The target is DNA-directed RNA polymerase subunit Rpo4 from Candidatus Bathyarchaeota archaeon.

Target sequence: MSSKINEKYPISIPEVLKILFSIGEGNLTSIQQRVLDYASKFSKVKPDDAPKLISILTSDFGVEPELAVQLVDIMPRSVEEIRTILRTGRWRLASTEIFLKILEVLDSFRLSK

Starting minibinder: MSKEEIIADMIAVDNEDALANFLKEPEEGARRPRLYIIRIGDKKTIVVAFDDSKHSYAAFLVFLDLDSNFTEEELKEIFEEVAKDLS

In silico complex, binder last:
């Protein structure tokens, strides 16, 4: 990491949406509004729930932060899709049971309509 | 934080339609932007980075300053750090 950068971490679409809402739509620059419009359209998890879902994936399941963000942004609907996202490192050897538990957690946060 | 030395930032600030084209709903197989929180000291930004698998495309970086303006040197450091993930 650069010597001047103190923090760098991936962030999910719904987490960005939460941050932009906290700034307030009337206070956003034109660029920020474009990102808000995109995040509103593609967020698959309630903004207020996103940090909790990320924390469960990273802390309870040990999913690396970049992969956890991908899971939240994609919200896969099957073990096969989860395996495609979690295809590297130690996840190549993980049992189907672990992926089923991850899917269960994702389903509990999924927006139903 | 429109700096001409930051290609993606300059393009995004001066051409919102170009940013919208990169953020439009992709067709099958298109890439999602990568989103980062980056902080230097007390200054924080969201960075929107477009990862393009085509070798003929340059990646776009858009800086969303949350707290304060970044200097040109800081923007260059952020760009270089994020570009490592895009290559």
């Amino acid at each position: 990491m650069s010597s001047k950068i103190n923090e760098k971490y991936p962030i999910s679409i719904p987490e960005v949406l939460k941050i932009l809402f906290s700034i307030g739509e009337g206070n956003l620059t034109s660029i920020q509004q474009r990102v808000l419009d995109y995040a509103s359209k593609f967020s698959k998890v309630k903004p207020d729930d996103a940090p909790k879902l990320i924390s469960i994936l990273t802390s309870d399941f040990g999913v690396e932060p970049e992969l956890a963000v991908q899971l939240v942004d994609i919200m896969p609907r099957s073990v096969e899709e989860i395996r495609t996202i979690l295809r590297t490192g130690r996840w190549r050897l993980a049992s189907t049971e672990i992926f089923l538990k991850i899917l269960e957690v994702l389903d509990s946060f999924r927006l139903s309509k | 934080m429109s700096k001409e030395e930051i290609i993606a930032d300059m393009i995004a600030v001066d051409n919102e339609d170009a940013l919208a084209n990169f953020l439009k709903e992709p067709e099958e197989g298109a890439r999602r932007p990568r989103l980062y929180i980056i902080r230097i000291g007390d200054k924080k930004t969201i960075v929107v980075a477009f990862d393009d698998s085509k070798h003929s495309y340059a990646a776009f970086l858009v800086f969303l300053d949350l707290d304060s303006n970044f200097t040109e040197e800081e923007l260059k450091e952020i760009f270089e750090e994020v570009a490592k993930d895009l290559s």

Every structure and every effect on binding described here is a computed prediction, not a measurement.

## Variant 1

Are E25I, L35W and E81D bad news for predicted binding? No, neither good nor bad, so the starting binder remains the working design.

Trp35 keeps the backbone hydrogen bond to target Ile11, while its larger ring trades target Ile13 for Val35 and Tyr38. The shorter Asp81 preserves the salt bridge to target Lys8, and position 25 stays off the interface. Binder Ala20 and Pro33 lose their contacts, which may offset any gain.

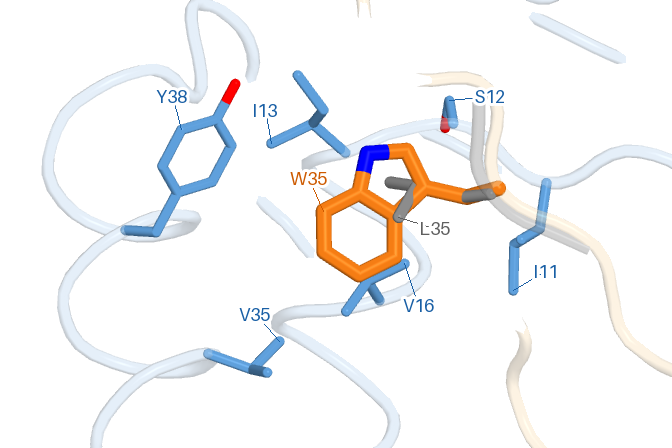
L35W beside target Ile11, Ile13, Val35 and Tyr38, with the old side chain gray, the new one orange and target residues blue. Only one of the repeated predictions is pictured each time, with dashes for its possible hydrogen bonds; the text goes by what most predictions agree on, which may be fewer bonds.

## Variant 2

Is the V13I, E16Q, R39N variant a predicted improvement over the working design? No, it is a step backward.

Asn39 still hydrogen-bonds to target Glu7 but cannot form arginine's salt bridge, a plausible cost. Gln16 leaves target Ser30 for Arg34, and binder position 13 makes no lasting contact either way.

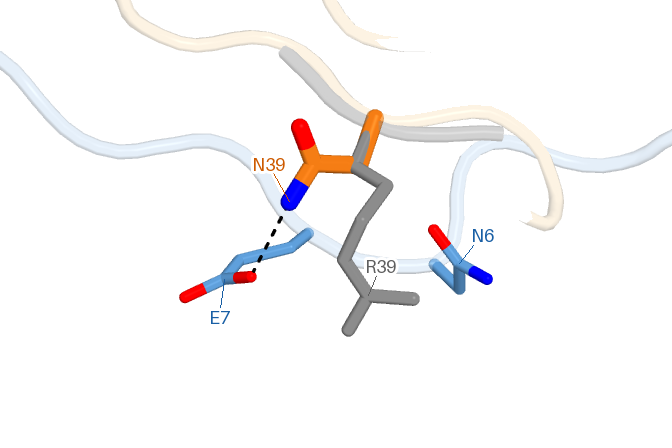
R39N beside target Asn6 and Glu7.

## Variant 3

Do A20G, I46E and I78M weaken predicted binding? Yes, they do.

Binder Ile46 rests against target Val16 and Ile19, a nonpolar patch that charged Glu46 abandons. Gly20 lacks the methyl group that met target Arg34, while Met78, like isoleucine, only grazes target Ile5. Lost nonpolar contact is the likely problem.

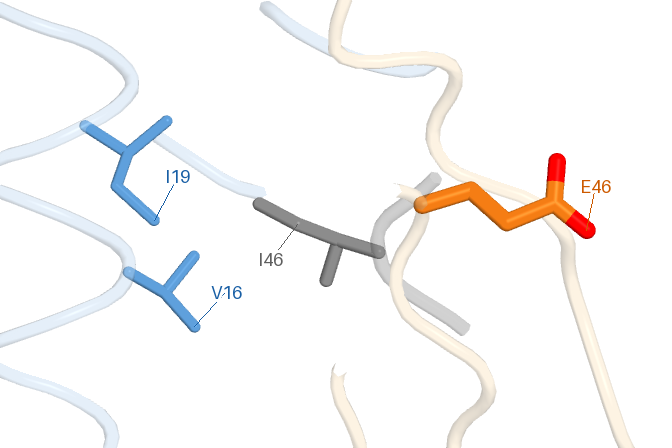
I46E near target Val16 and Ile19.

## Variant 4

Would the R32N, L35M, I37L variant be expected to bind less well than the working design? No, about as well, and it is not adopted.

Met35 exchanges side-chain contact with target Ile11 and Ile13 for Tyr38, Leu37 loses its side-chain contacts, and Asn32 stays peripheral. The backbone bonds to target Tyr9 and Ile11 survive, which may explain the tolerance.

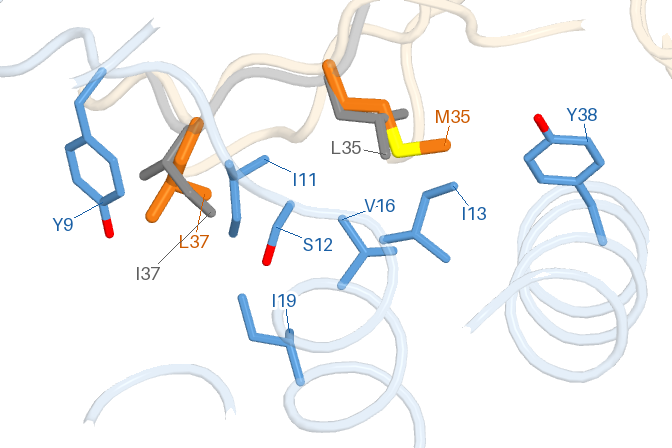
L35M and I37L among target Tyr9, Ile11, Val16 and Tyr38.

## Variant 5

Do I40T, L66A and E77P compromise predicted recognition of the target? Yes, severely.

Smaller, polar Thr40 loses isoleucine's hold on target Lys4 and Ile5. Pro77 gives up glutamate's hydrogen bond to target Ser2 and may distort the binder's second helix. Ala66 loses only a glancing touch on target Ile23.

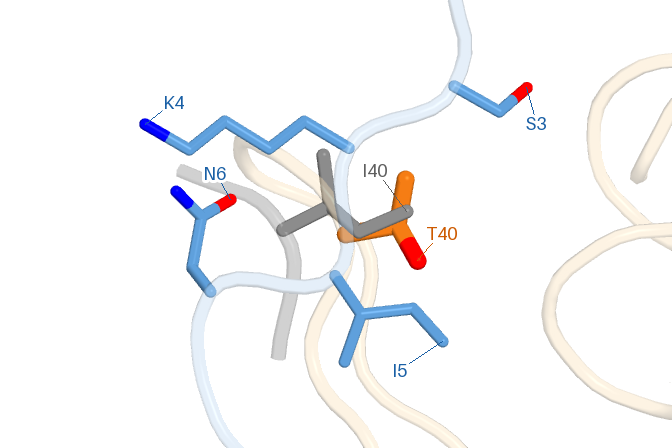
I40T beside target Ser3, Lys4, Ile5 and Asn6.

## Variant 6

Are I40P, I78K and E81H bad news for predicted binding? Yes, very bad news.

The binder can no longer be placed reliably, so its new contacts are unknown. Proline may disrupt the pairing strand, histidine probably forfeits the salt bridge to target Lys8, and lysine brings charge near nonpolar target Ile5.

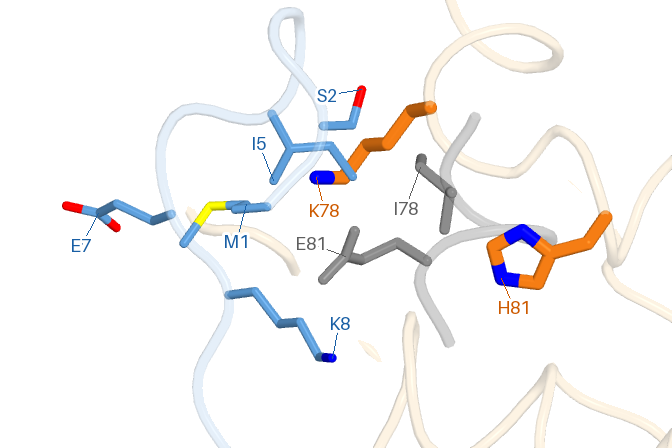
E81H and I78K, laid onto the working design's pose, near target Ser2, Ile5 and Lys8.

## Variant 7

Does the E16Q, A20L, I78M variant improve on the working design? No, it is predicted to be a large step backward.

Gln16 hydrogen-bonds to target Arg34 in place of Ser30. Leu20, though larger than alanine, only brushes that arginine, suggesting a poor fit, and Met78 remains marginal. These modest changes do not fully explain so large a loss.

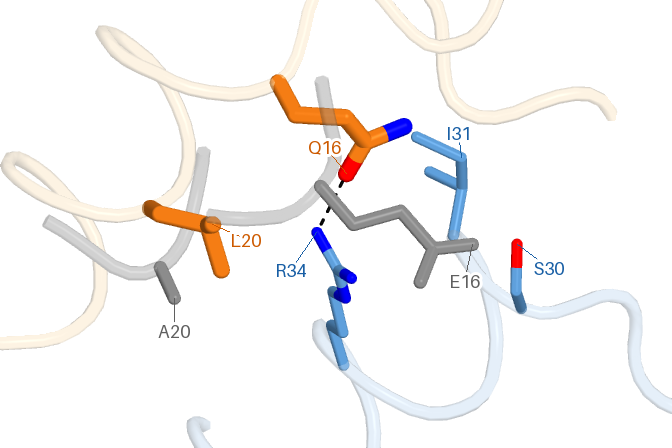
E16Q and A20L near target Ser30, Ile31 and Arg34.

## Variant 8

Do N15S, E16D and I37L weaken modelled binding? Yes, greatly.

The shorter Asp16 no longer reaches target Ser30, and binder Ala20 loses target Arg34. Leu37 retains the contacts with target Tyr9 and Ile11, while binder position 15 makes no steady contact before or after. The first helix may be seated less well.

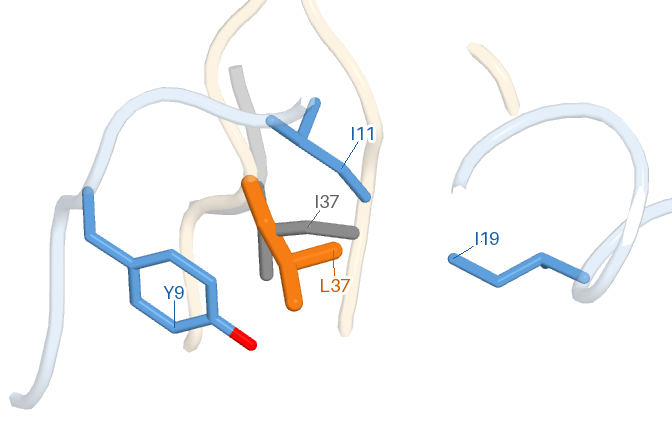
I37L beside target Tyr9, Ile11 and Ile19.

## Variant 9

Would the L19I, P26L, L35M variant bind less well than the working design? No, it is predicted to bind better, and it becomes the working design.

Leu26 reaches target Tyr38, which proline did not. Ile19 keeps target Ile31, and Met35 keeps target Ile13 and Val16. Binder Glu27 now forms a salt bridge with target Lys41 and lies against its neighbour Phe42. Removing proline may let the end of the first helix settle, though no mutation is tested alone.

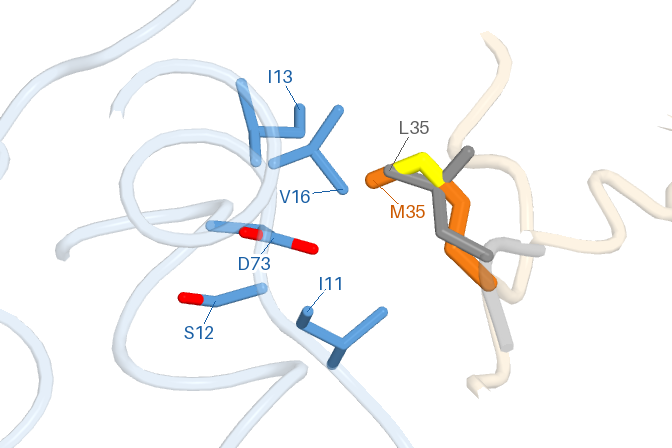
L35M beside target Ile11, Ile13 and Val16.

## Variant 10

Do E16D, I37L and E81D compromise recognition of the target? No, predicted recognition improves, and all three mutations join the working design.

Asp81 keeps the salt bridge to target Lys8 and adds a hydrogen bond to the backbone of target Ser2. Leu37 preserves its contacts, and binder Phe60 gains target Ile31, although Asp16 surrenders a salt bridge to target Arg34. E16D and I37L also appear in the much poorer variant 8, so the surrounding sequence seems to matter.

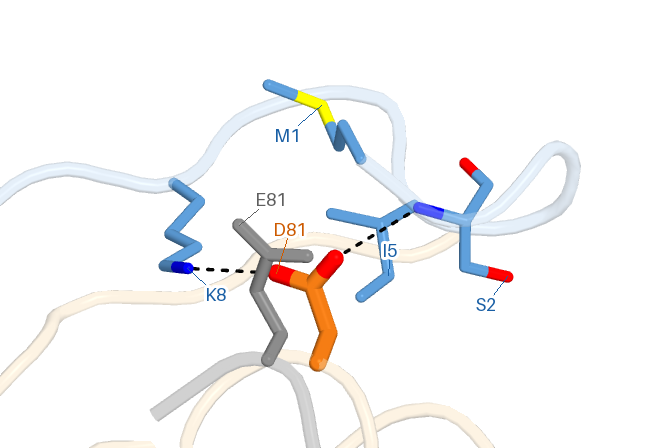
E81D near target Met1, Ser2, Ile5 and Lys8.

## Variant 11

Are I40W, L64I and E77H bad news for computed binding? Yes, very bad news.

His77 loses the hydrogen bond to target Ser2, and Ile64 loses leucine's contact with target Ile19. Bulky Trp40 keeps target Lys4 and Ile5 and adds Ser3, but the binder also sheds contacts with target Tyr38 and Phe42. The losses apparently outweigh the additions.

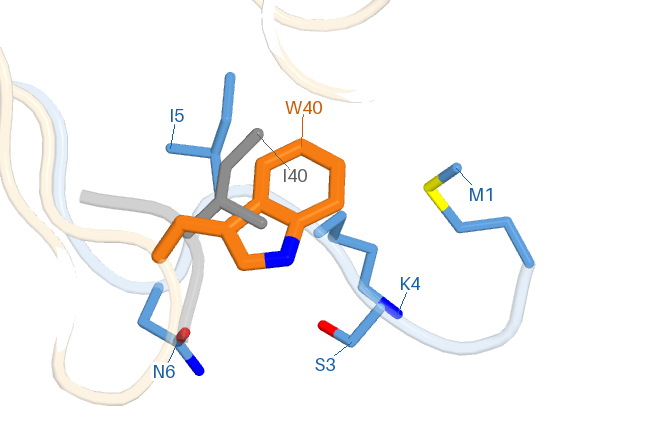
I40W beside target Ser3, Lys4 and Ile5.

## Variant 12

Is the M35L, R39K, I40M variant an improvement over the working design? No, predicted binding takes a long step backward.

Leu35 trades target Val16 for Ile11, Lys39 keeps the salt bridge to target Glu7, and Met40 still meets target Lys4 and Ile5. Elsewhere, binder Arg31, Arg32 and Tyr36 lose contacts. The local changes alone do little to explain the drop.

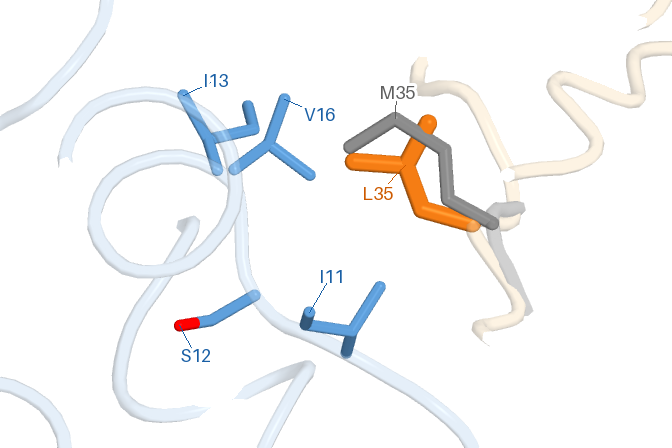
M35L beside target Ile11, Ile13 and Val16.

## Variant 13

Do A20S, L23F and I40L weaken predicted binding? Yes, sharply.

Polar Ser20 loses target Arg34, whereas Phe23 and Leu40 keep their predecessors' partners. Binder Arg31 also loses its backbone bond to target Tyr38. Exact side-chain shape may matter, but the contacts identify no clear cause.

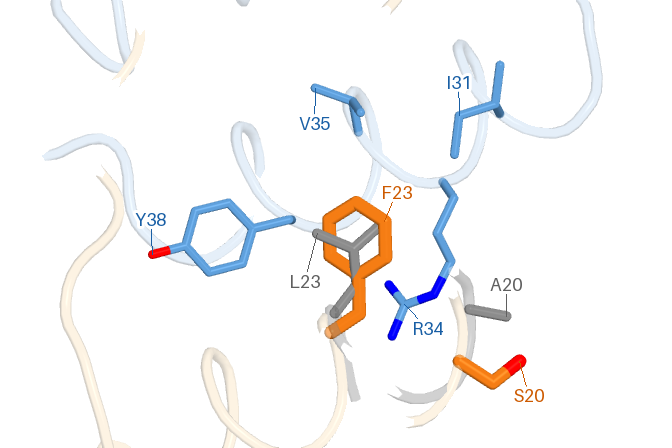
L23F and A20S facing target Ile31, Arg34, Val35 and Tyr38.

## Variant 14

Would the E27Q, R39Y, L61D variant be expected to bind less well than the working design? Yes, far less well.

Gln27 and Tyr39 still touch target Lys41 and Glu7 respectively, but neutral side chains cannot keep those salt bridges. Asp61 replaces a leucine that scarcely meets the target, so its charge might instead unsettle the binder's own fold.

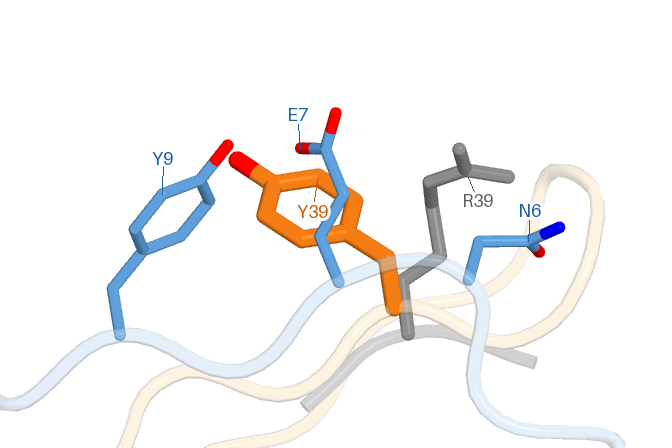
R39Y beside target Asn6, Glu7 and Tyr9.

## Variant 15

Do E27A, R31K and P33A compromise modelled recognition? Yes, they do.

Ala27 loses the salt bridge to target Lys41 and makes a backbone hydrogen bond with target Lys44. In the binder's loop, Lys31 and Ala33 both let go of target Tyr38. The first helix loses target Ile31 and Arg34 while gaining contacts farther along, suggesting that it slides.

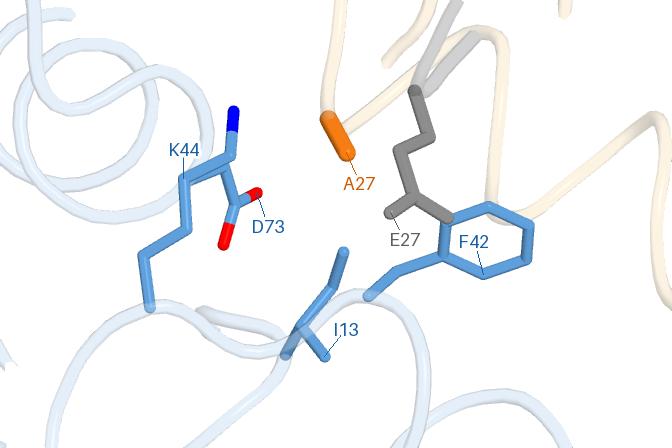
E27A near target Phe42 and Lys44, with the old binder laid onto the new pose.

## Variant 16

Are E27A, E28N and F60S bad news for predicted binding? Yes, very much so.

Ala27 again loses target Lys41, and the first helix changes partners. Small, polar Ser60 cannot replace the ring that covered target Ile31 and Val35, probably adding to the cost. Asn28 only skims target Ile74.

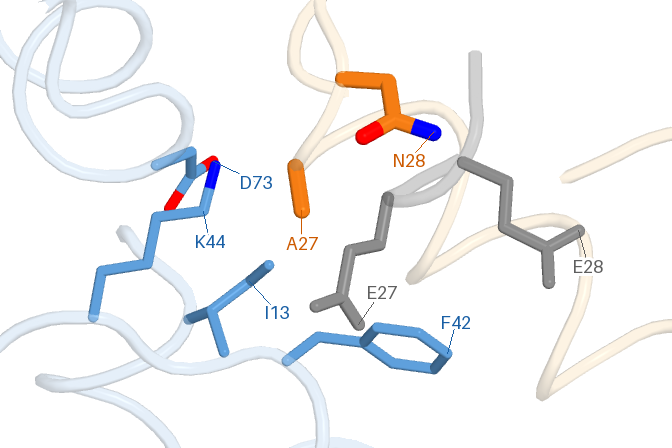
E27A and E28N near target Phe42, Lys44 and Asp73, with the old binder laid onto the new pose.

## Variant 17

Is the Y36D, L37D, F60D variant a predicted improvement over the working design? No, it is a major step backward.

No dependable arrangement of the complex emerges. In the working design, Tyr36 and Leu37 cover the target strand from Lys8 to Ile11, and Phe60 covers target Ile31 and Val35. Burying aspartates against these largely nonpolar surfaces is probably too costly.

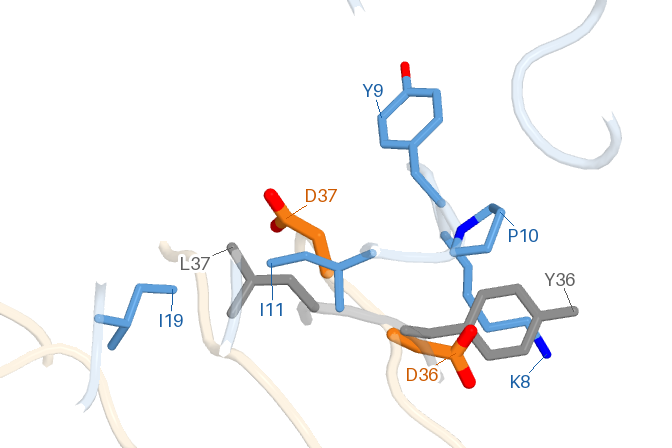
Y36D and L37D with target Lys8, Tyr9, Pro10 and Ile11.

## Variant 18

Do E27A, L75K and E77A weaken computed binding? Yes, by a wide margin.

Ala27 drops the salt bridge to target Lys41, Ala77 drops the hydrogen bond to target Ser2, and the binder shifts position. Binder residue 75 stays off the interface. The two glutamates plausibly anchor separate parts of the binder.

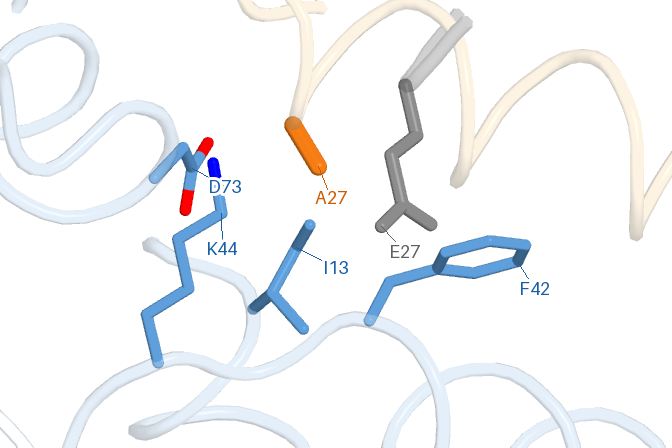
E27A near target Ile13, Phe42 and Lys44, with the old binder laid onto the new pose.

## Variant 19

Would the A20E, M35L, R39K variant bind less well than the working design? Yes, it is predicted to bind far less well.

Glu20 forms a salt bridge with target Arg34, but binder Glu27 also turns to that arginine, leaving target Lys41. Binder Leu23 loses target Val35 and Tyr38, and Lys39 lacks the salt bridge to target Glu7. Leu35 keeps methionine's partners. The new charge pairs seem not to repay these losses.

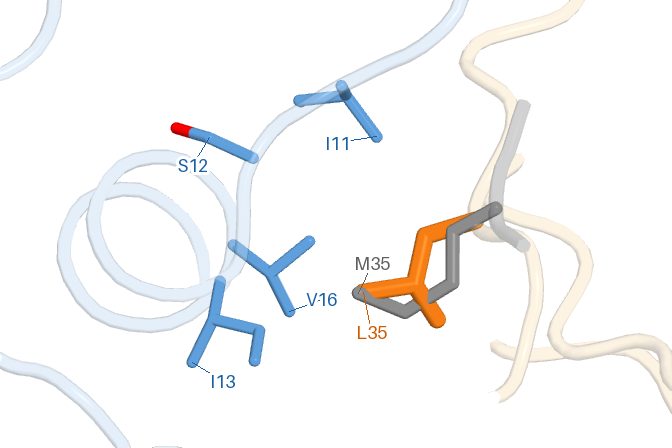
M35L among target Ile11, Ser12, Ile13 and Val16.

## The resulting design

The best design is variant 10, which carries E16D, L19I, P26L, L35M, I37L and E81D. It has a confidently modelled interface and is predicted to bind far better than the starting binder.

Final sequence: MSKEEIIADMIAVDNDDAIANFLKELEEGARRPRMYLIRIGDKKTIVVAFDDSKHSYAAFLVFLDLDSNFTEEELKEIFEDVAKDLS

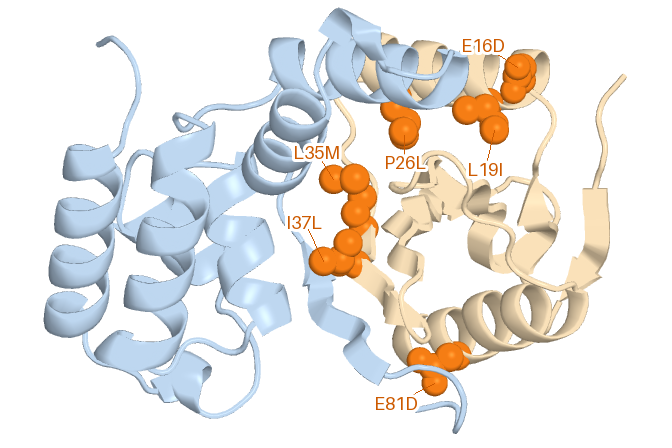
The final complex, with the target pale blue, the binder pale orange and side chains that differ from the start as orange spheres.

## What this target wants

The predictions favor a binder strand, residues 35 to 39, whose backbone pairs with target Asn6, Glu7, Tyr9 and Ile11. On the binder, positions 35 and 37 suit nonpolar side chains, Tyr36 and Ile38 add cover, Arg39 meets target Glu7, and Ile40 fits target Lys4 and Ile5. Every variant replacing Arg39 or Ile40 does worse, though always alongside other mutations.

They also favor nonpolar cover for the target helix from Ile31 to Tyr38, supplied by binder Ile19, a small Ala20, Leu23, Pro33, Phe60 and Val62. Binder Ile46 and Leu64 do the same for target Val16 and Ile19. Acidic binder residues hold the edges: Glu27 at target Lys41, Glu77 at target Ser2, and Asp81 and Asp85 at target Lys8.

The predictions argue against neutralizing those acids, putting charged or small polar residues on the nonpolar patches, or introducing proline into the pairing strand or second helix. Even conservative mutations need checking in the sequence that will carry them.